The binder covers a loop-rich surface of the RNA pseudouridine synthase RluA from Pseudomonadota, where arginines lie among hydrophobic side chains and stretches of helix. It is a 65-residue minibinder that meets this surface mainly through its strands and loops. All structures and outcomes described here are computed, and none has been measured.

Target sequence: MSLPPPLILYQDDALIVADKPAGLLSVPGRGPERQDCLAARVQAHCADARIVHRLDMDTSGLLLLARGLEMLRRMSRAFEQRTVGKRYVALVHGHLAEDGGEIDLPLRCDWDNRPRQIVDLARGRRALTRYRVLERHGADAEAVSRVELHPVTGRSHQLRVHLLSLGHPILGDPLYAPERAGRQARMHLHAAHLSFIHPATQVPVSFDSPVPF

Starting binder: MYEFEIGEYEVIIMRDFDIGSDDEYWVQVYENNKLLGAPQTIAKEHLEEYYNEEELRKFVELAKS

Each step makes replacements in the reference, the best binder so far, and is compared with it. Replacements are carried forward only when a new reference is named.

Step 1 changes E to A at position 10, I to L at position 12 and D to A at position 16, all on the second strand. Predicted affinity decreases sharply. The alanines give up the salt bridges from E10 to target R50 and from D16 to target R54, while L12 settles against target L69. The lost charge pairs are a likely cause, though their shares cannot be separated.

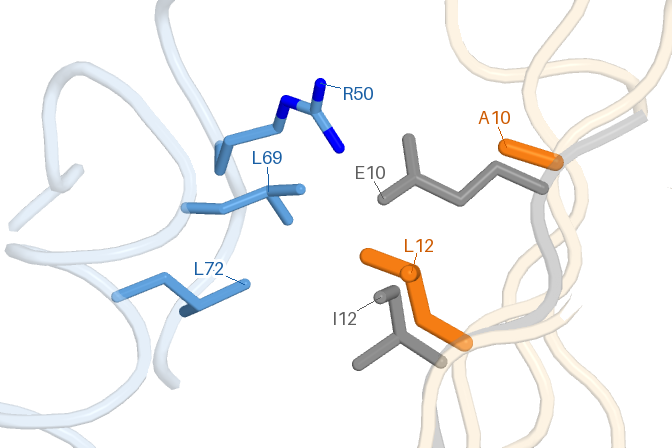
I to L at position 12 and E to A at position 10 near target R50, L69 and L72, with old side chains gray, new ones orange and target residues blue. Each close-up shows one of several predicted models, with close polar atoms joined by dashes; some don't hold up in repeat predictions, and the text doesn't count them.

Step 2 combines E to R at position 3, F to W at position 17 and A to G at position 38, and predicted binding is about the same. Position 3 loses its salt bridge to target R73. The larger ring at loop position 17 reaches target V52, L64, M75 and F196, and G38 forms a backbone hydrogen bond with target P28. Gains and losses may cancel.

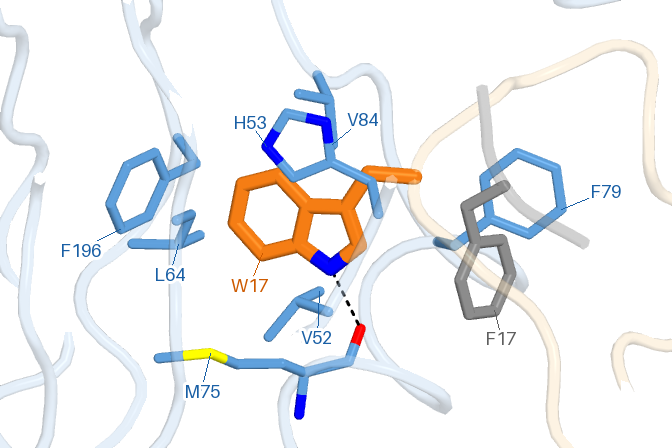
F to W at position 17, among target V52, L64, M75, F79 and F196.

In step 3, E to R at position 10, D to Y at position 18 and Q to K at position 28 are predicted to impair binding. R10 puts a positive charge beside target R50, plausibly turning attraction into repulsion. Y18 drops the aspartate's links to target H53 and K86, while K28 keeps the hydrogen bond to the backbone of target I51.

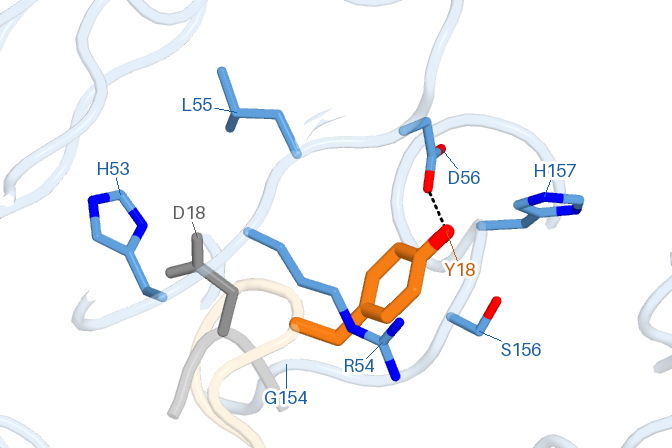
D to Y at position 18, near target H53, R54 and S156.

Step 4 changes only E to D at position 10. Predicted binding is weaker. Aspartate keeps the charge but is a methylene shorter, and the salt bridge to target R50 disappears. This position seems to need reach as well as negative charge.

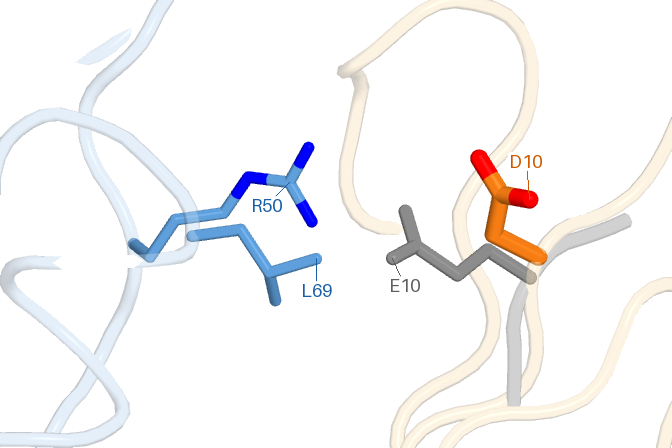
E to D at position 10, with target R50 and L69.

Step 5 makes E to R at position 10, D to S at position 23 and E to L at position 45, and predicted binding is much weaker. Besides the pairing with target R50, the binder loses the salt bridges from loop residue D23 to target R125 and R155, and from helix residue E45 to target R125. Stripping acids that face arginines probably explains the drop.

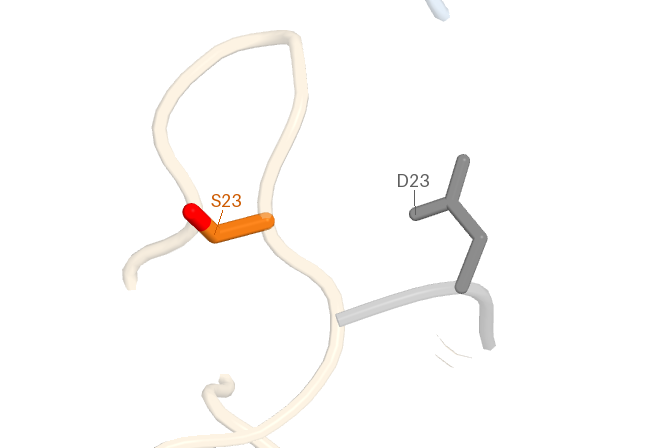
D to S at position 23, with the old binder overlaid on the new pose and no target residue near enough to draw.

Step 6, I to G at position 19, leaves predicted affinity essentially unchanged. Isoleucine rests against target G154 and shares a backbone hydrogen bond with it, whereas glycine only grazes target R54 and S156. The isoleucine apparently contributes little in this loop.

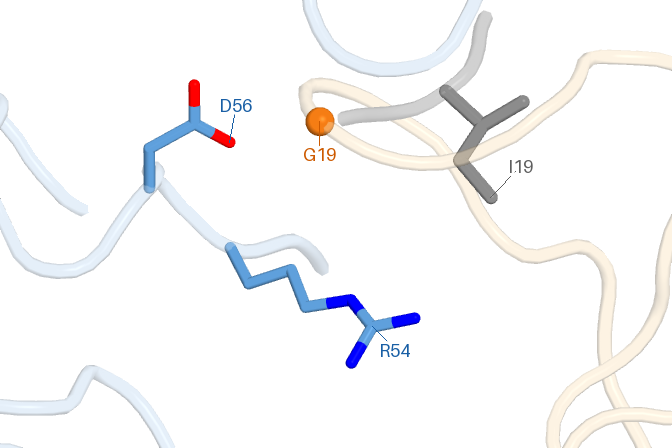
I to G at position 19 near target R54 and D56, with the old binder overlaid on the new pose.

With D to M at position 18 in step 7, predicted binding holds steady. The hydrogen bond to target H53 and the salt bridge to target K86 go, but methionine lies against target R54 and S156, and binder F17 gains contact with target H53. The new packing may offset the polar losses.

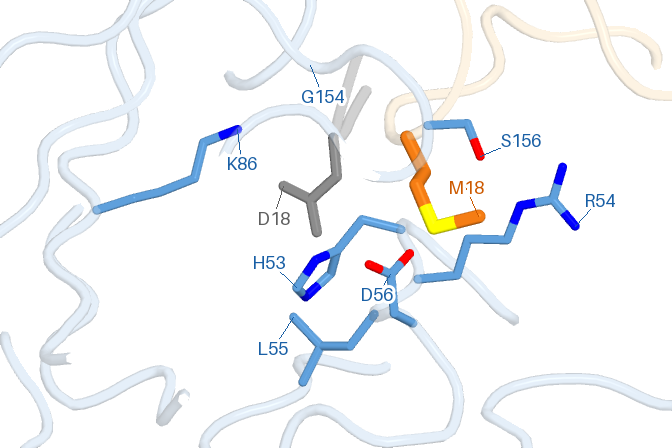
D to M at position 18, near target H53, R54, K86 and S156.

Step 8 brings E to W at position 10, S to Q at position 21 and Y to W at position 30. Predicted affinity decreases. W10 makes no lasting contact, and W30, on the third strand, touches target Q43 and R50 but lacks the tyrosine's hydrogen bond to the backbone of target I51. Q21 contacts target R155 without serine's hydrogen bond. Bulk appears a poor substitute for these polar links.

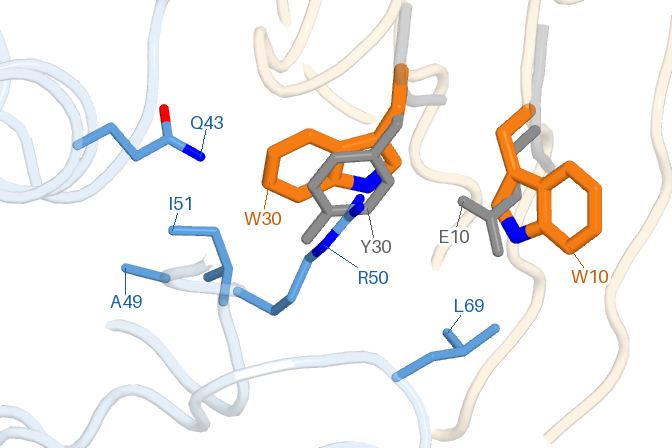
Y to W at position 30 and E to W at position 10, near target Q43, R50, I51 and L69.

Step 9, L to S at position 35, is predicted to impair binding. This loop leucine covers target V27 and P28. Serine hydrogen-bonds to target Q43 but leaves that nonpolar patch, which suggests that hydrophobic cover matters here.

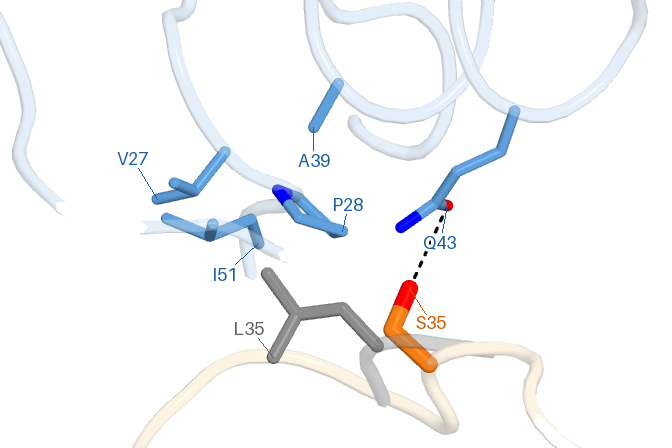
L to S at position 35, with target V27, P28 and Q43.

Step 10 joins I to Y at position 12, G to N at position 20 and S to Q at position 21, giving weaker predicted binding. Y12 meets target L69, the backbone at position 20 switches its hydrogen bond from target R82 to G154, and position 21 loses its bond to target R155. The altered loop may be responsible, but no replacement is tested alone.

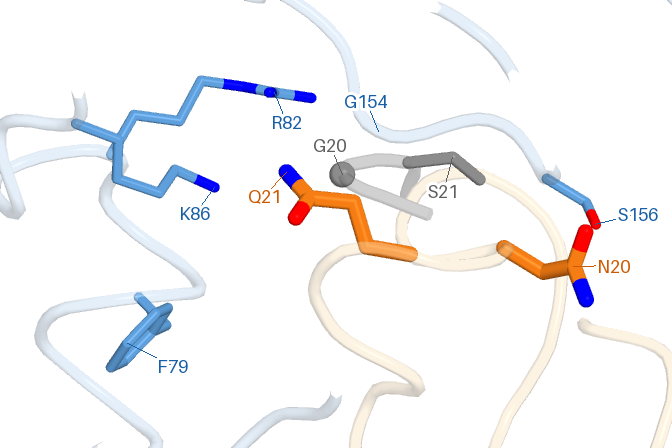
S to Q at position 21 and G to N at position 20 near target F79, R82 and G154, with the old binder overlaid on the new pose.

Step 11 changes I to R at position 19. Predicted affinity increases, and this design becomes the reference. Arginine keeps the backbone hydrogen bond to target G154 and lies along target R54 and S156, while binder G20 and S21 gain backbone hydrogen bonds to target R155 and G154, respectively. A better seated loop seems to outweigh the like charge of nearby target R54.

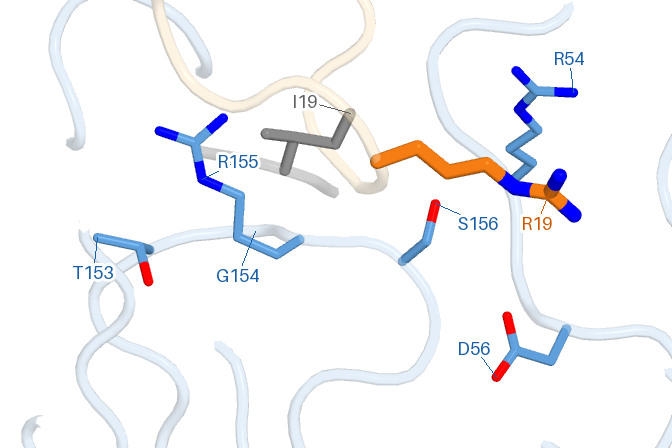
I to R at position 19, near target R54, G154, R155 and S156.

In step 12, G to D at position 20 makes predicted binding weaker. D20 keeps the glycine's backbone bonds and adds a salt bridge to target R82. However, binder D18 loses its bonds to target H53, R54 and K86 and sits near the like-charged target D56. The new pair may cost more in the surrounding loop than it gains.

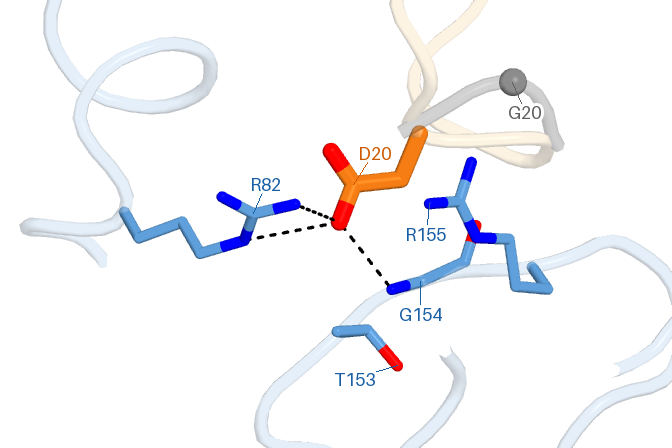
G to D at position 20, with target R82, G154 and R155.

Step 13, E to W at position 3, has little effect on predicted affinity. Tryptophan on the first strand still touches target L69 but forfeits the salt bridge to target R73. As in step 2, that bridge looks dispensable.

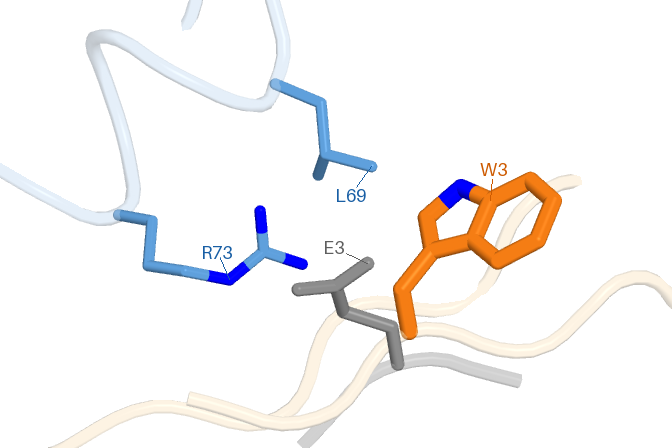
E to W at position 3, with target L69 and R73.

Step 14 changes S to V at position 21, G to I at position 37 and A to N at position 38. Together they are predicted to impair binding. I37 gains contact with target G29 and R30, but N38 slips off target G29, and V21 loses the serine's hold on target G154 and R155. Either binder loop could account for the decline.

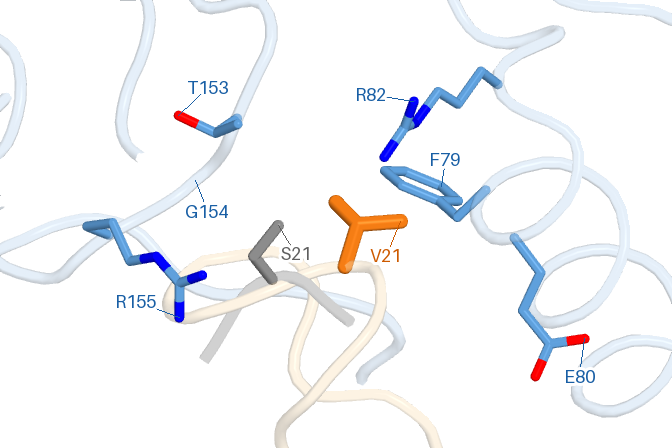
S to V at position 21, near target F79, E80, R82, G154 and R155.

After D to V at position 16 in step 15, predicted affinity decreases. Valine cannot form the salt bridge to target R54, and binder D18 also loses contact with that arginine. In keeping with step 1, the acid appears to anchor this end of the second strand.

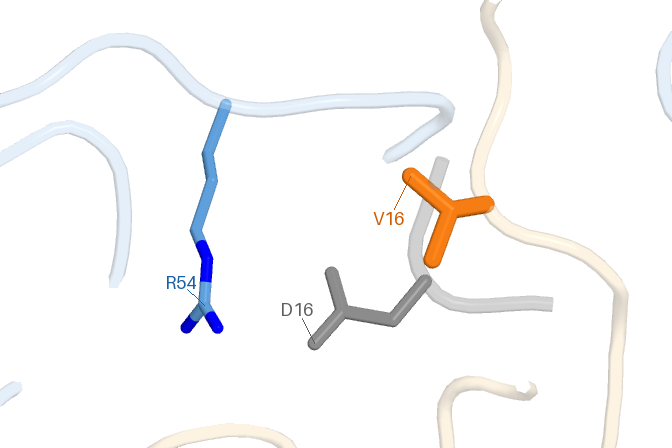
D to V at position 16, with target R54.

Step 16 combines D to G at position 18, E to I at position 24 and T to S at position 41. Predicted binding is stronger, and all three enter the new reference. G18 gives up the aspartate's bonds, while binder F17 gains contact with target H53 and a backbone hydrogen bond with target R54. S41, on the fourth strand, also hydrogen-bonds to target R54, and position 24 has no stable contact before or after. Glycine's flexibility may help the loop settle, but the credit belongs to the set.

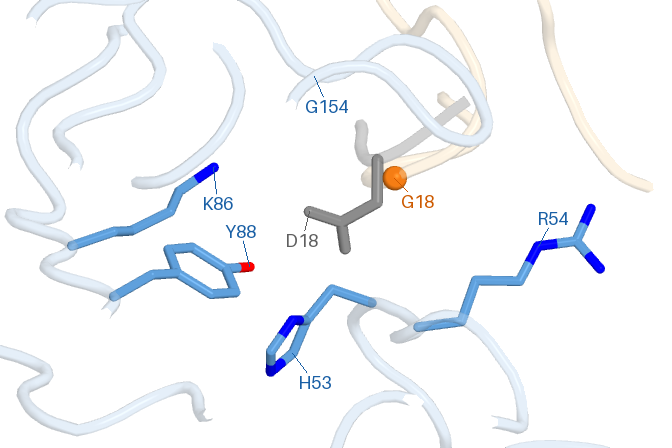
D to G at position 18, near target H53, R54, K86 and G154.

Step 17 makes E to D at position 8, R to P at position 15 and E to K at position 31, with no appreciable change in predicted binding. Positions 8 and 31 remain without lasting target contacts. Proline removes the salt bridge from the second strand to target E80, a loss perhaps balanced by new backbone bonds from binder R19 and S21.

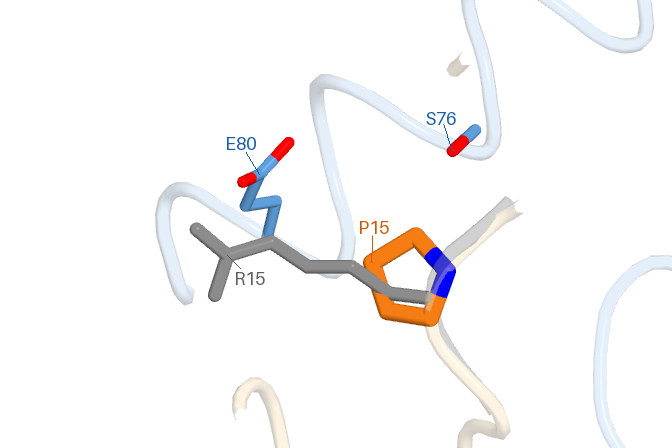
R to P at position 15, with target S76 and E80.

Step 18 changes Q to E at position 40, and predicted affinity stays level. Glutamine on the fourth strand has no stable partner, whereas glutamate pairs with target R30. Binder R19 loses a hydrogen bond to target S156, but the contacts do not clearly explain the lack of gain.

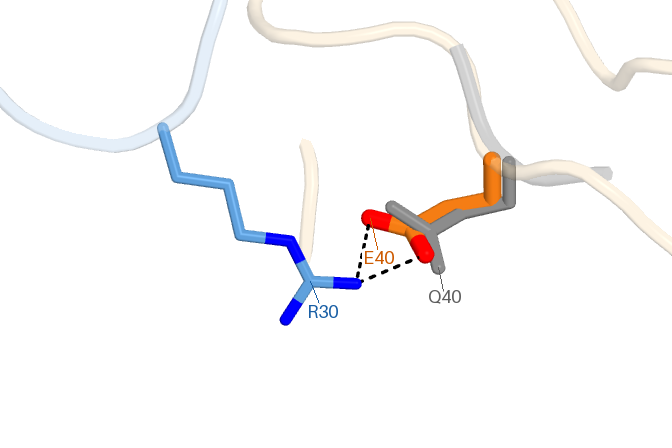
Q to E at position 40, with target R30.

The best design is that of step 16, with predicted binding far stronger than at the start. It carries G18, R19, I24 and S41.

Final binder: MYEFEIGEYEVIIMRDFGRGSDDIYWVQVYENNKLLGAPQSIAKEHLEEYYNEEELRKFVELAKS

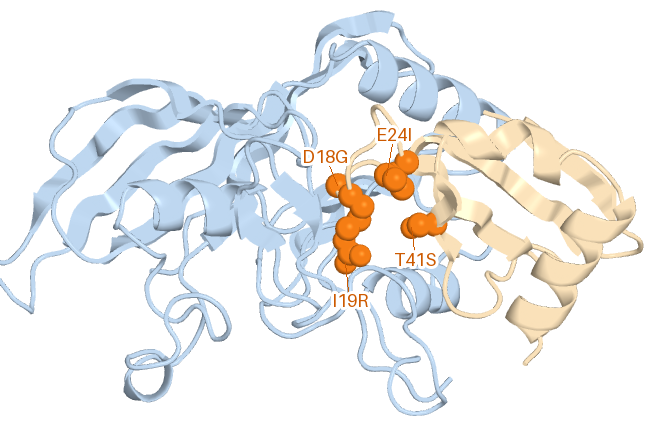
The final complex, with the target pale blue, the binder pale orange and side chains that differ from the start as orange spheres.

Against this target, the predictions favor acids placed to reach particular arginines: glutamate at binder position 10 for target R50, and aspartate at 16 for target R54. Acids at 23 and 45, facing target R125, probably help too, though they are only tested in combination. Leucine suits position 35, by target P28. Binder M14, F17, W26 and Y30 supply further packing, but none is tested alone. In the loop facing target G154 to S156, the favored residues are arginine at 19, glycine at 20 and probably serine at 21, along with G18, I24 and S41 as a set.

The predictions argue against shortening or removing the acid at 10, neutralizing 16, putting a small polar residue at 35 or adding a side chain at 20. Position 3 tolerates change, and extra salt bridges to target R30 or R82, from positions 40 and 20, bring no predicted gain.